Q: The target is a ubiquitin-like domain-containing protein from lamiids, possibly just one domain of it: MSQPSRPKSPDDQTGMYIRVKRNKTTYFLQCVPSETILQIKEKLHEITDQPVENQRLILLPNREMLEDSKSLADQKVENDAVVALTLRKDDNEFEEVNIVRPNDFYQSREADGGSNW

The starting design is a 75-residue minibinder: QLIFRRRLGPNKIVEMRVIPYSPNIRISKKMRRAARRLFEKLVREEEGGGPGDVTIYVLIVDNNAPAALARIAAQ

The predicted pose of the binder on its target:
Amino acid sequence: MSQPSRPKSPDDQTGMYIRVKRNKTTYFLQCVPSETILQIKEKLHEITDQPVENQRLILLPNREMLEDSKSLADQKVENDAVVALTLRKDDNEFEEVNIVRPNDFYQSREADGGSNW
Amino acid sequence: QLIFRRRLGPNKIVEMRVIPYSPNIRISKKMRRAARRLFEKLVREEEGGGPGDVTIYVLIVDNNAPAALARIAAQ
């Protein structure tokens, strides 16, 4: 049983975004499912000036820590996912996750009709 | 460069900043329209939230941003 040489996954080529939340700020990051968490942290480094080693990313609401060497797809991070960003403090401990709006995880799609004018 | 802002109450502001990923990326008219649609969606979401918050959204755009923004607006 050999795999065909033509794997077609829309997720491999389709752009997606994730919501990276810290305190009262949400970063909408455009990415692809094949990107690794290390690559996501590198984007955040350029945006926030925080070195990768000072970043910890946690998938919400289940609070799973995302591993640098694994891709978004490997860890079931889907489009519009919410990921908490915590930073390493001076004592090598990370910040606590502090999400002001927990119901952001269950975003509603109501009222879409008003935006087409 | 491109900033959308809305006051929802005395202590409640929603702001969205649209930032090109690199200095060579320009914000097109199509991209601006899609960003505005996203901003209006986010404002509606915040209208149901608690009092007294300043919420900042940062939208990072690159060369593929029009397609990605169209996907966001369709949600």

Where does it sit?

A: The binder's third strand pairs with the target's Lys24 to Phe28 stretch, while its two helices reach target residues including Tyr17, Arg19 and Phe28. A target helix bearing Lys43, Glu46 and Ile47 borders the site. All structures and binding effects here are computed predictions, not measurements.

Q: The first step is Lys41→Thr + Val58→His. Binder Lys41, in helix 1, grazes target Gln107; Val58, in strand 3, pairs with target Thr26 and Phe28 and rests on Tyr27. Does this variant improve binding?

A: No, it is a predicted regression, so the parent sequence, the best so far, stays. His58 keeps the pairing and contacts target Thr25 and Tyr27, while binder Ile56 loses Thr25. Histidine may suit the strand less well than valine, though either substitution could be responsible.

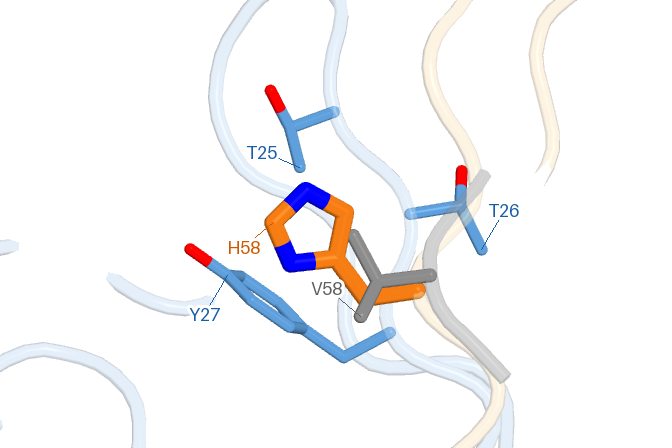
Val58→His, with the old side chain gray, the new one orange, and target Thr25, Thr26 and Tyr27 blue. Dashes in these pictures mark polar contacts in a single prediction; only those that persist from model to model count as bonds in the text.

Q: What happens with Lys30→Glu + Ile72→Leu? Binder Lys30, in helix 1, has no lasting contact, and Ile72, in helix 2, lies against target Tyr17.

A: Predicted binding stays about level, and the parent sequence is kept. Leu72 reaches target Phe28 as well as Tyr17, but the pair brings no net benefit.

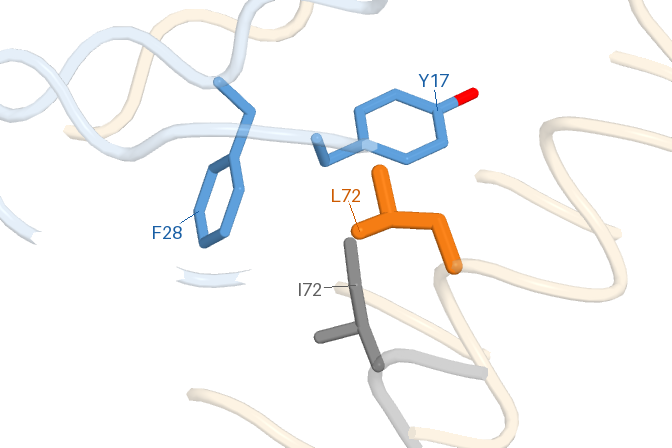
Ile72→Leu beside target Tyr17 and Phe28.

Q: Assume Leu42→Val, where binder helix 1 meets target Phe28. Is binding predicted to drop?

A: No, it is predicted to rise, and this becomes the parent sequence. Val42 still touches Phe28, and binder Met16 joins it there. The smaller side chain may let its neighbors settle around the ring.

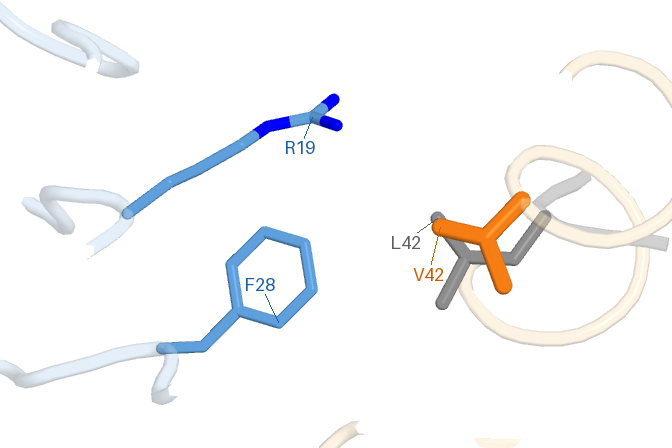
Leu42→Val with target Arg19 and Phe28.

Q: Binder Leu38, a turn away, also leans on target Phe28. Predict the consequence of Leu38→Ala.

A: Weaker engagement is expected. Ala38 loses contact, the pose shifts, and binder Met16 and Val42 leave Phe28 too. Leucine's bulk probably supports that whole hydrophobic cluster.

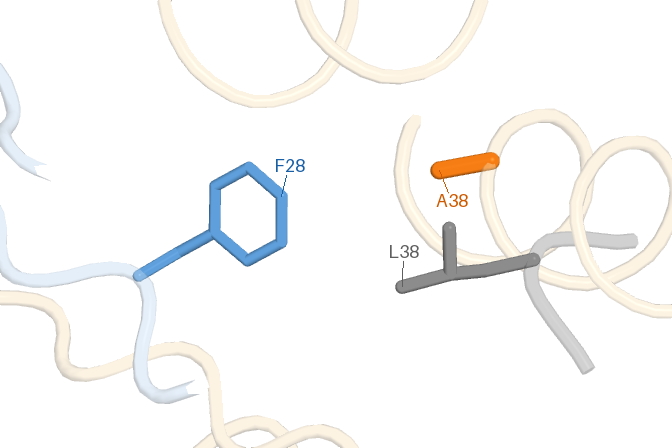
Leu38→Ala near target Phe28.

Q: Assess whether Asp53→Gln + Tyr57→Arg damages binding. Binder loop residue Asp53 forms a salt bridge with target Lys24, and Tyr57, in strand 3, covers target Thr26 and Phe28.

A: It does; modelled binding suffers. The bridge is gone, and Gln53 only brushes target Arg101. Arg57 keeps both contacts and hydrogen-bonds to Thr26, but sits near target Lys21. Charge repulsion, the lost bridge or both may be the cost.

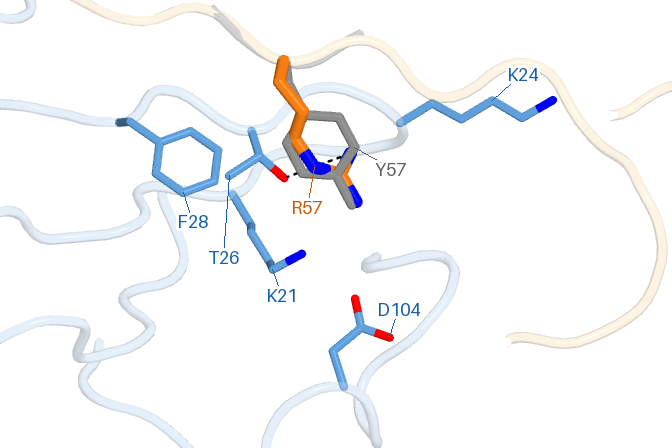
Tyr57→Arg among target Lys21, Lys24, Thr26 and Phe28.

Q: Binder Gly50, in a loop, skims target Arg101. Is Gly50→Glu an improvement?

A: No; predicted binding is about the same, so it is not adopted. Glu50 also just skims Arg101, with no salt bridge despite the opposite charges.

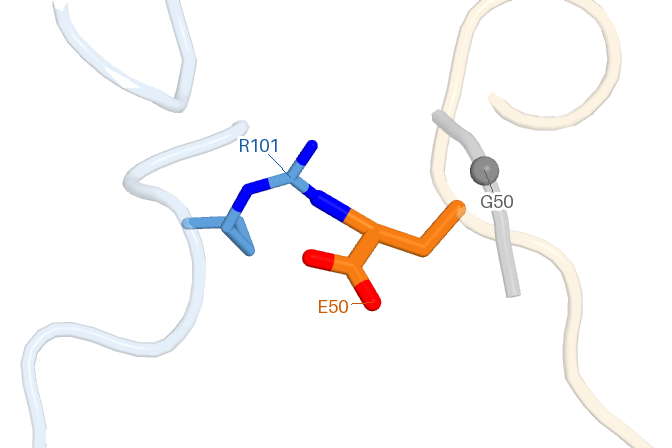
Gly50→Glu near target Arg101.

Q: Binder Met16, in strand 2, touches target Phe28, and Glu45, in helix 1, forms a salt bridge with target Arg19. What happens with Met16→Ala + Glu45→Pro?

A: Predicted binding deteriorates sharply. Both contacts vanish and the pose moves. Proline, lacking a backbone amide hydrogen, may also disrupt the helix, but the two effects cannot be separated.

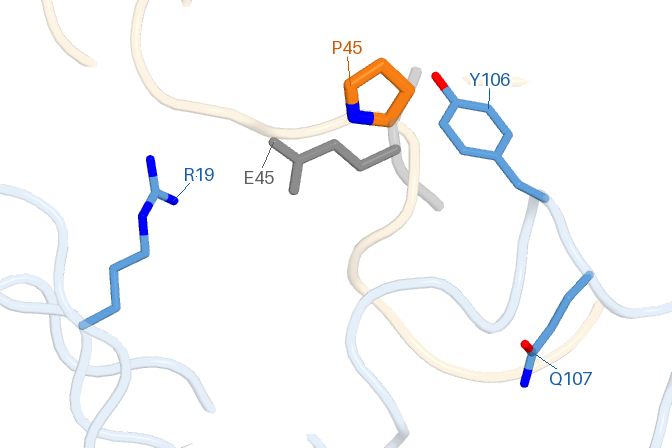
Glu45→Pro with target Arg19, Tyr106 and Gln107.

Q: Assume Leu38→Arg + Glu46→Lys in binder helix 1. Leu38 sits on target Phe28, and Glu46 currently has no stable partner on the target. Is binding predicted to drop?

A: Yes, it is predicted to drop steeply. No reliable pose emerges, so new contacts cannot be read. A charge in the hydrophobic cluster is a plausible cause, though the charge reversal at 46 may contribute.

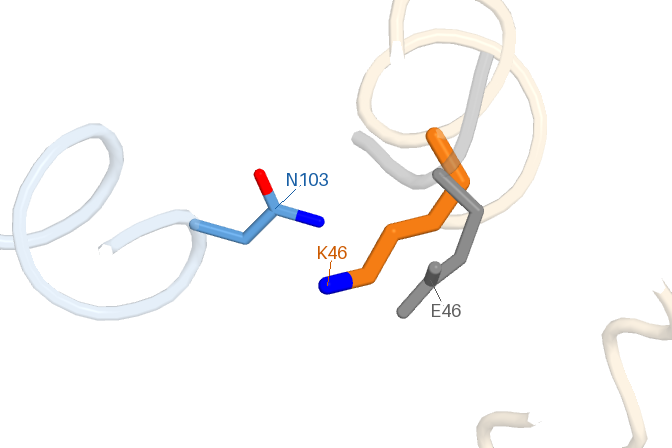
Glu46→Lys near target Asn103, with the variant laid onto the earlier pose.

Q: Predict the consequence of Asp53→Asn + Ile72→Leu. Binder Asp53 has its salt bridge to target Lys24, and Ile72 now contacts target Tyr17 and Asp80.

A: Stronger engagement is expected, and both enter the parent sequence. In a shifted pose, Asn53 hardly reaches Lys24, Leu72 adds target Phe28, and binder Ile60 gains target Leu29. Better packing may outweigh the lost bridge, but Leu72 brought no gain in its earlier pairing, so it cannot take sole credit.

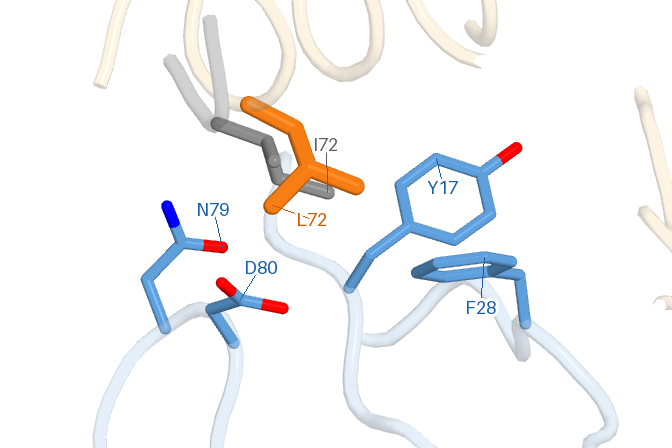
Ile72→Leu with target Tyr17, Phe28, Asn79 and Asp80, the old binder laid onto the new pose.

Q: Assess whether Gly49→Ser + Ala68→Pro damages binding. Binder loop residue Gly49 grazes target Tyr106; Ala68, in helix 2, rests on target Gly15 and Tyr17.

A: It doesn't; predicted binding improves greatly, and both are carried forward. Ser49 has no lasting contact and Pro68 keeps alanine's partners, but the strand pairing slips by one residue. Binder Thr55, Tyr57 and Leu59 now bond to the target backbone, and binder Tyr21 gains target Glu46. Either substitution might favor this register by restricting the backbone, though their own contacts do not explain the gain.

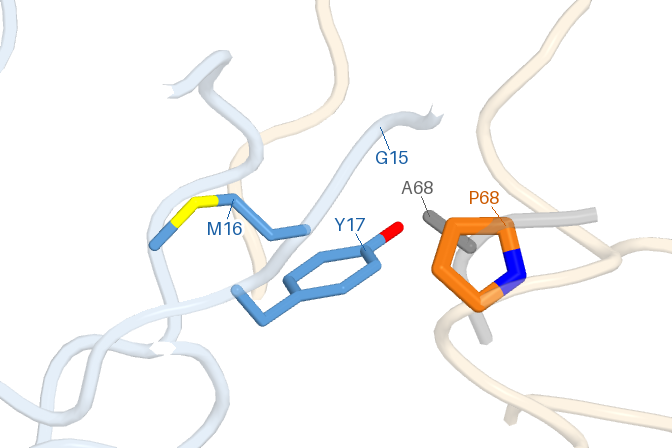
Ala68→Pro against target Gly15, Met16 and Tyr17.

Q: In that register, binder Tyr57 lies on target Thr25, Tyr27 and Ile47, and binder Leu59 on target Leu29, Lys43 and Ile47. Does Tyr57→Arg + Leu59→Arg improve binding?

A: No, it is a large predicted regression, with no dependable pose. Two positive charges probably fit poorly on a largely hydrophobic surface beside Lys43.

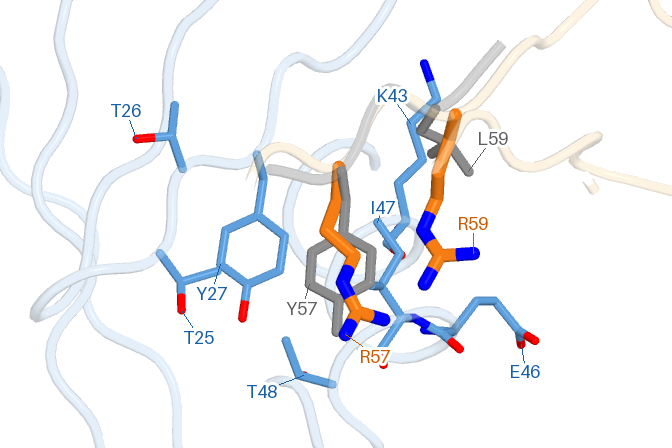
Tyr57→Arg + Leu59→Arg laid onto the earlier pose, near target Tyr27, Lys43, Glu46 and Ile47.

Q: What happens with Leu59→Ser + Pro68→Ile? Besides its packing, binder Leu59 pairs with target Phe28 and Gln30; Pro68 sits on target Gly15 and Tyr17.

A: Computed binding deteriorates badly. Ser59 keeps target Phe28 and Leu29 and gains a hydrogen bond with Tyr17, but loses Gln30, Lys43 and Ile47. Ile68 spreads over target Thr14 through Tyr17 and Gln30. Losing leucine's packing, proline's rigidity or both may be to blame.

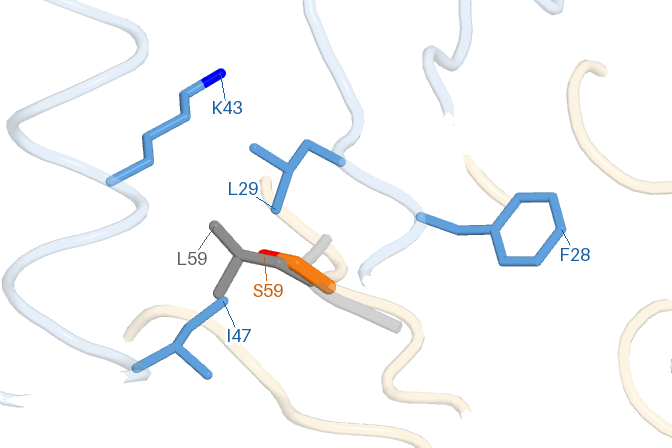
Leu59→Ser with target Phe28, Leu29, Lys43 and Ile47.

Q: Binder Leu72 now contacts target Phe28 and Asp80. Assuming Leu72→Asp, is binding predicted to drop?

A: Yes, the predicted drop is large. Asp72 holds no stable contact, and the binder takes a different pose. A carboxylate probably cannot replace leucine against the ring, and Asp80 may repel it.

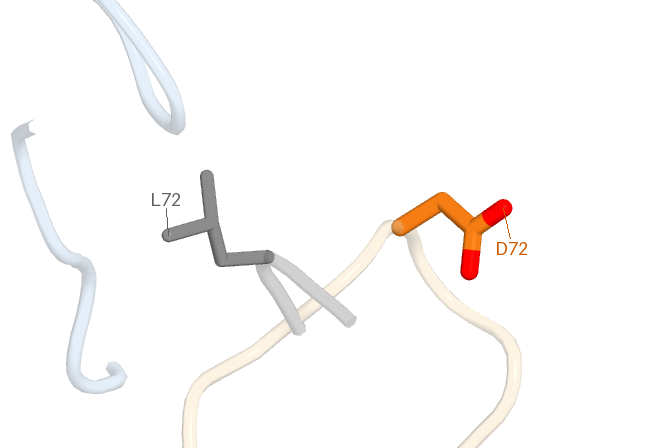
Leu72→Asp, with the old binder laid onto the new pose and no target residue close enough to draw.

Q: Predict the consequence of Pro68→Ala + Leu72→Ala, at binder helix 2's contacts with target Gly15, Tyr17, Phe28 and Asp80.

A: Much weaker engagement is expected. Ala68 keeps its partners and adds target Met16, but Ala72 only brushes target Tyr17 and Asn79. Binder Thr55 loses its pairing while Ile56 regains target Thr26, suggesting a slide toward the old register. One or both replaced residues probably help hold the newer one.

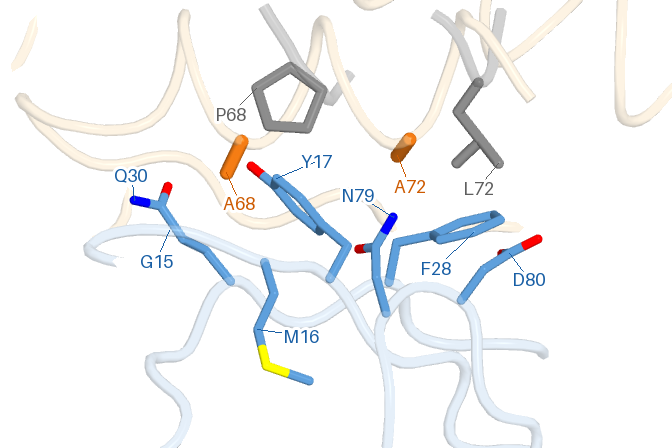
Pro68→Ala + Leu72→Ala with target Gly15, Tyr17, Phe28 and Asp80.

Q: Assess whether Arg32→Val + Gly48→Glu damages binding. Both lie in binder helix 1, without persistent target contacts.

A: It does; predicted binding suffers greatly. Neither new residue engages the target, and binder Ala65 loses its hydrogen bond to target Tyr17. The contacts do not account for so large a loss.

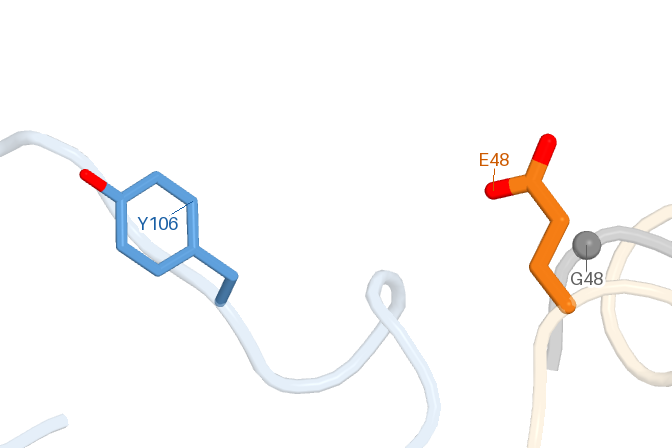
Gly48→Glu near target Tyr106.

Q: Is Leu59→Val + Val61→His an improvement? Binder Leu59 spans target Leu29, Lys43 and Ile47, while Val61, in the following loop, touches and hydrogen-bonds to target Gln30.

A: No, a regression is predicted. Their backbone bonds survive, but Val59 loses Lys43, which His61 picks up, and binder Tyr57 loses Ile47. Valine may be too short here, though histidine could share the blame.

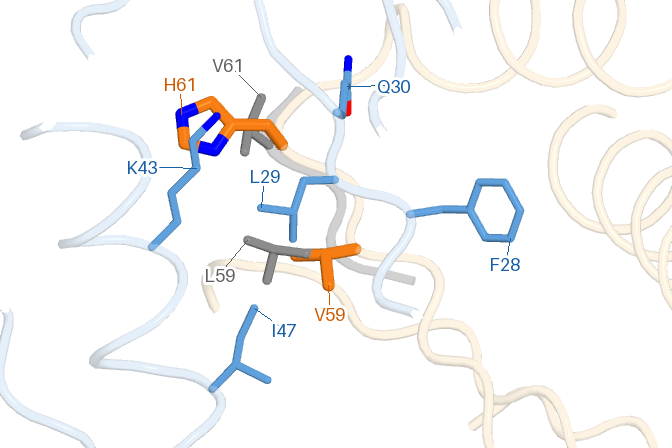
Leu59→Val + Val61→His with target Leu29, Gln30, Lys43 and Ile47.

Q: What happens with Gly48→Asn + Leu59→Phe? Binder Gly48 has no regular target partner, and Leu59 occupies that same patch.

A: Predicted binding deteriorates severely. Asn48 grazes target Asn103. Phe59 keeps target Leu29 and Ile47 but loses Lys43 and the Gln30 backbone bond, and the shifted pose costs binder Tyr21, Tyr57 and Ala65 contacts. The ring may be too bulky, but both variants replacing Gly48 fare badly, so that glycine may matter too.

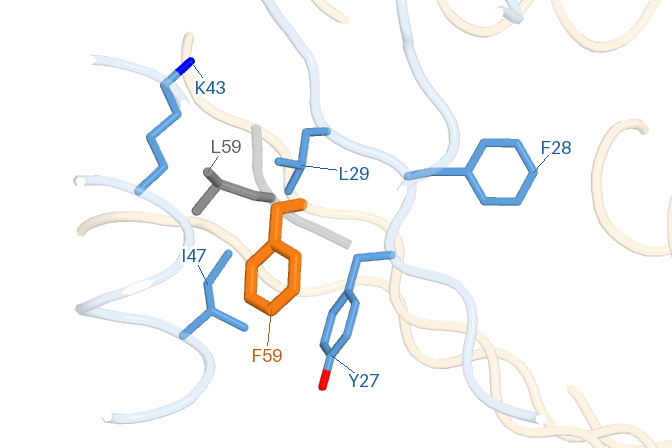
Leu59→Phe among target Tyr27, Phe28, Leu29, Lys43 and Ile47.

Q: Which design comes out best?

A: The one carrying Leu42→Val + Gly49→Ser + Asp53→Asn + Ala68→Pro + Ile72→Leu. It is predicted to bind far better than the start, with a confidently modelled interface.

Its sequence is: QLIFRRRLGPNKIVEMRVIPYSPNIRISKKMRRAARRLFEKVVREEEGSGPGNVTIYVLIVDNNAPAPLARLAAQ

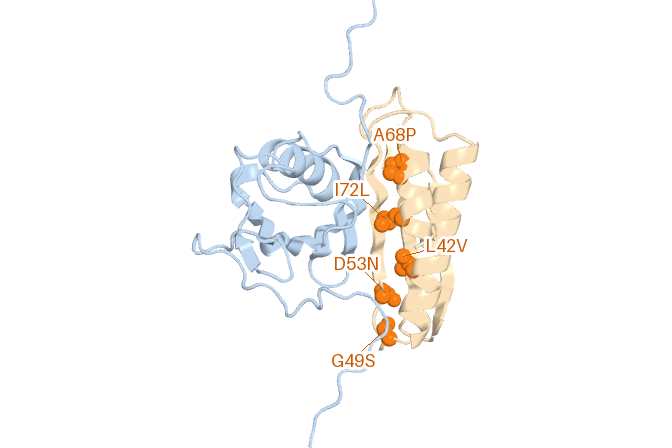
The final complex, with the target pale blue, the binder pale orange and side chains that differ from the start as orange spheres.

Q: What does this target want from a binder?

A: The predictions favor a strand paired along target Lys24 to Gln30 through binder Thr55, Tyr57 and Leu59, with hydrophobic packing on both faces. On one face, Tyr57 and Leu59 reach target Ile47, while binder Tyr21 covers target Lys43 and Glu46. Leucine looks best at 59, although every alternative comes with a second substitution.

On the other face, binder Leu38, Ile56, Val58 and Leu72 surround target Phe28, and single substitutions at 38 and 72 support leucine-sized hydrophobic side chains there. Binder Pro68 and Leu69 cover target Tyr17. The predictions also favor valine over leucine at binder position 42, and a salt bridge from 53 appears dispensable.

They disfavor variants that put charge at binder positions 38, 57, 59 or 72, shrink the leucines among them, place proline at 45 or replace Gly48, though much of that evidence comes from paired substitutions.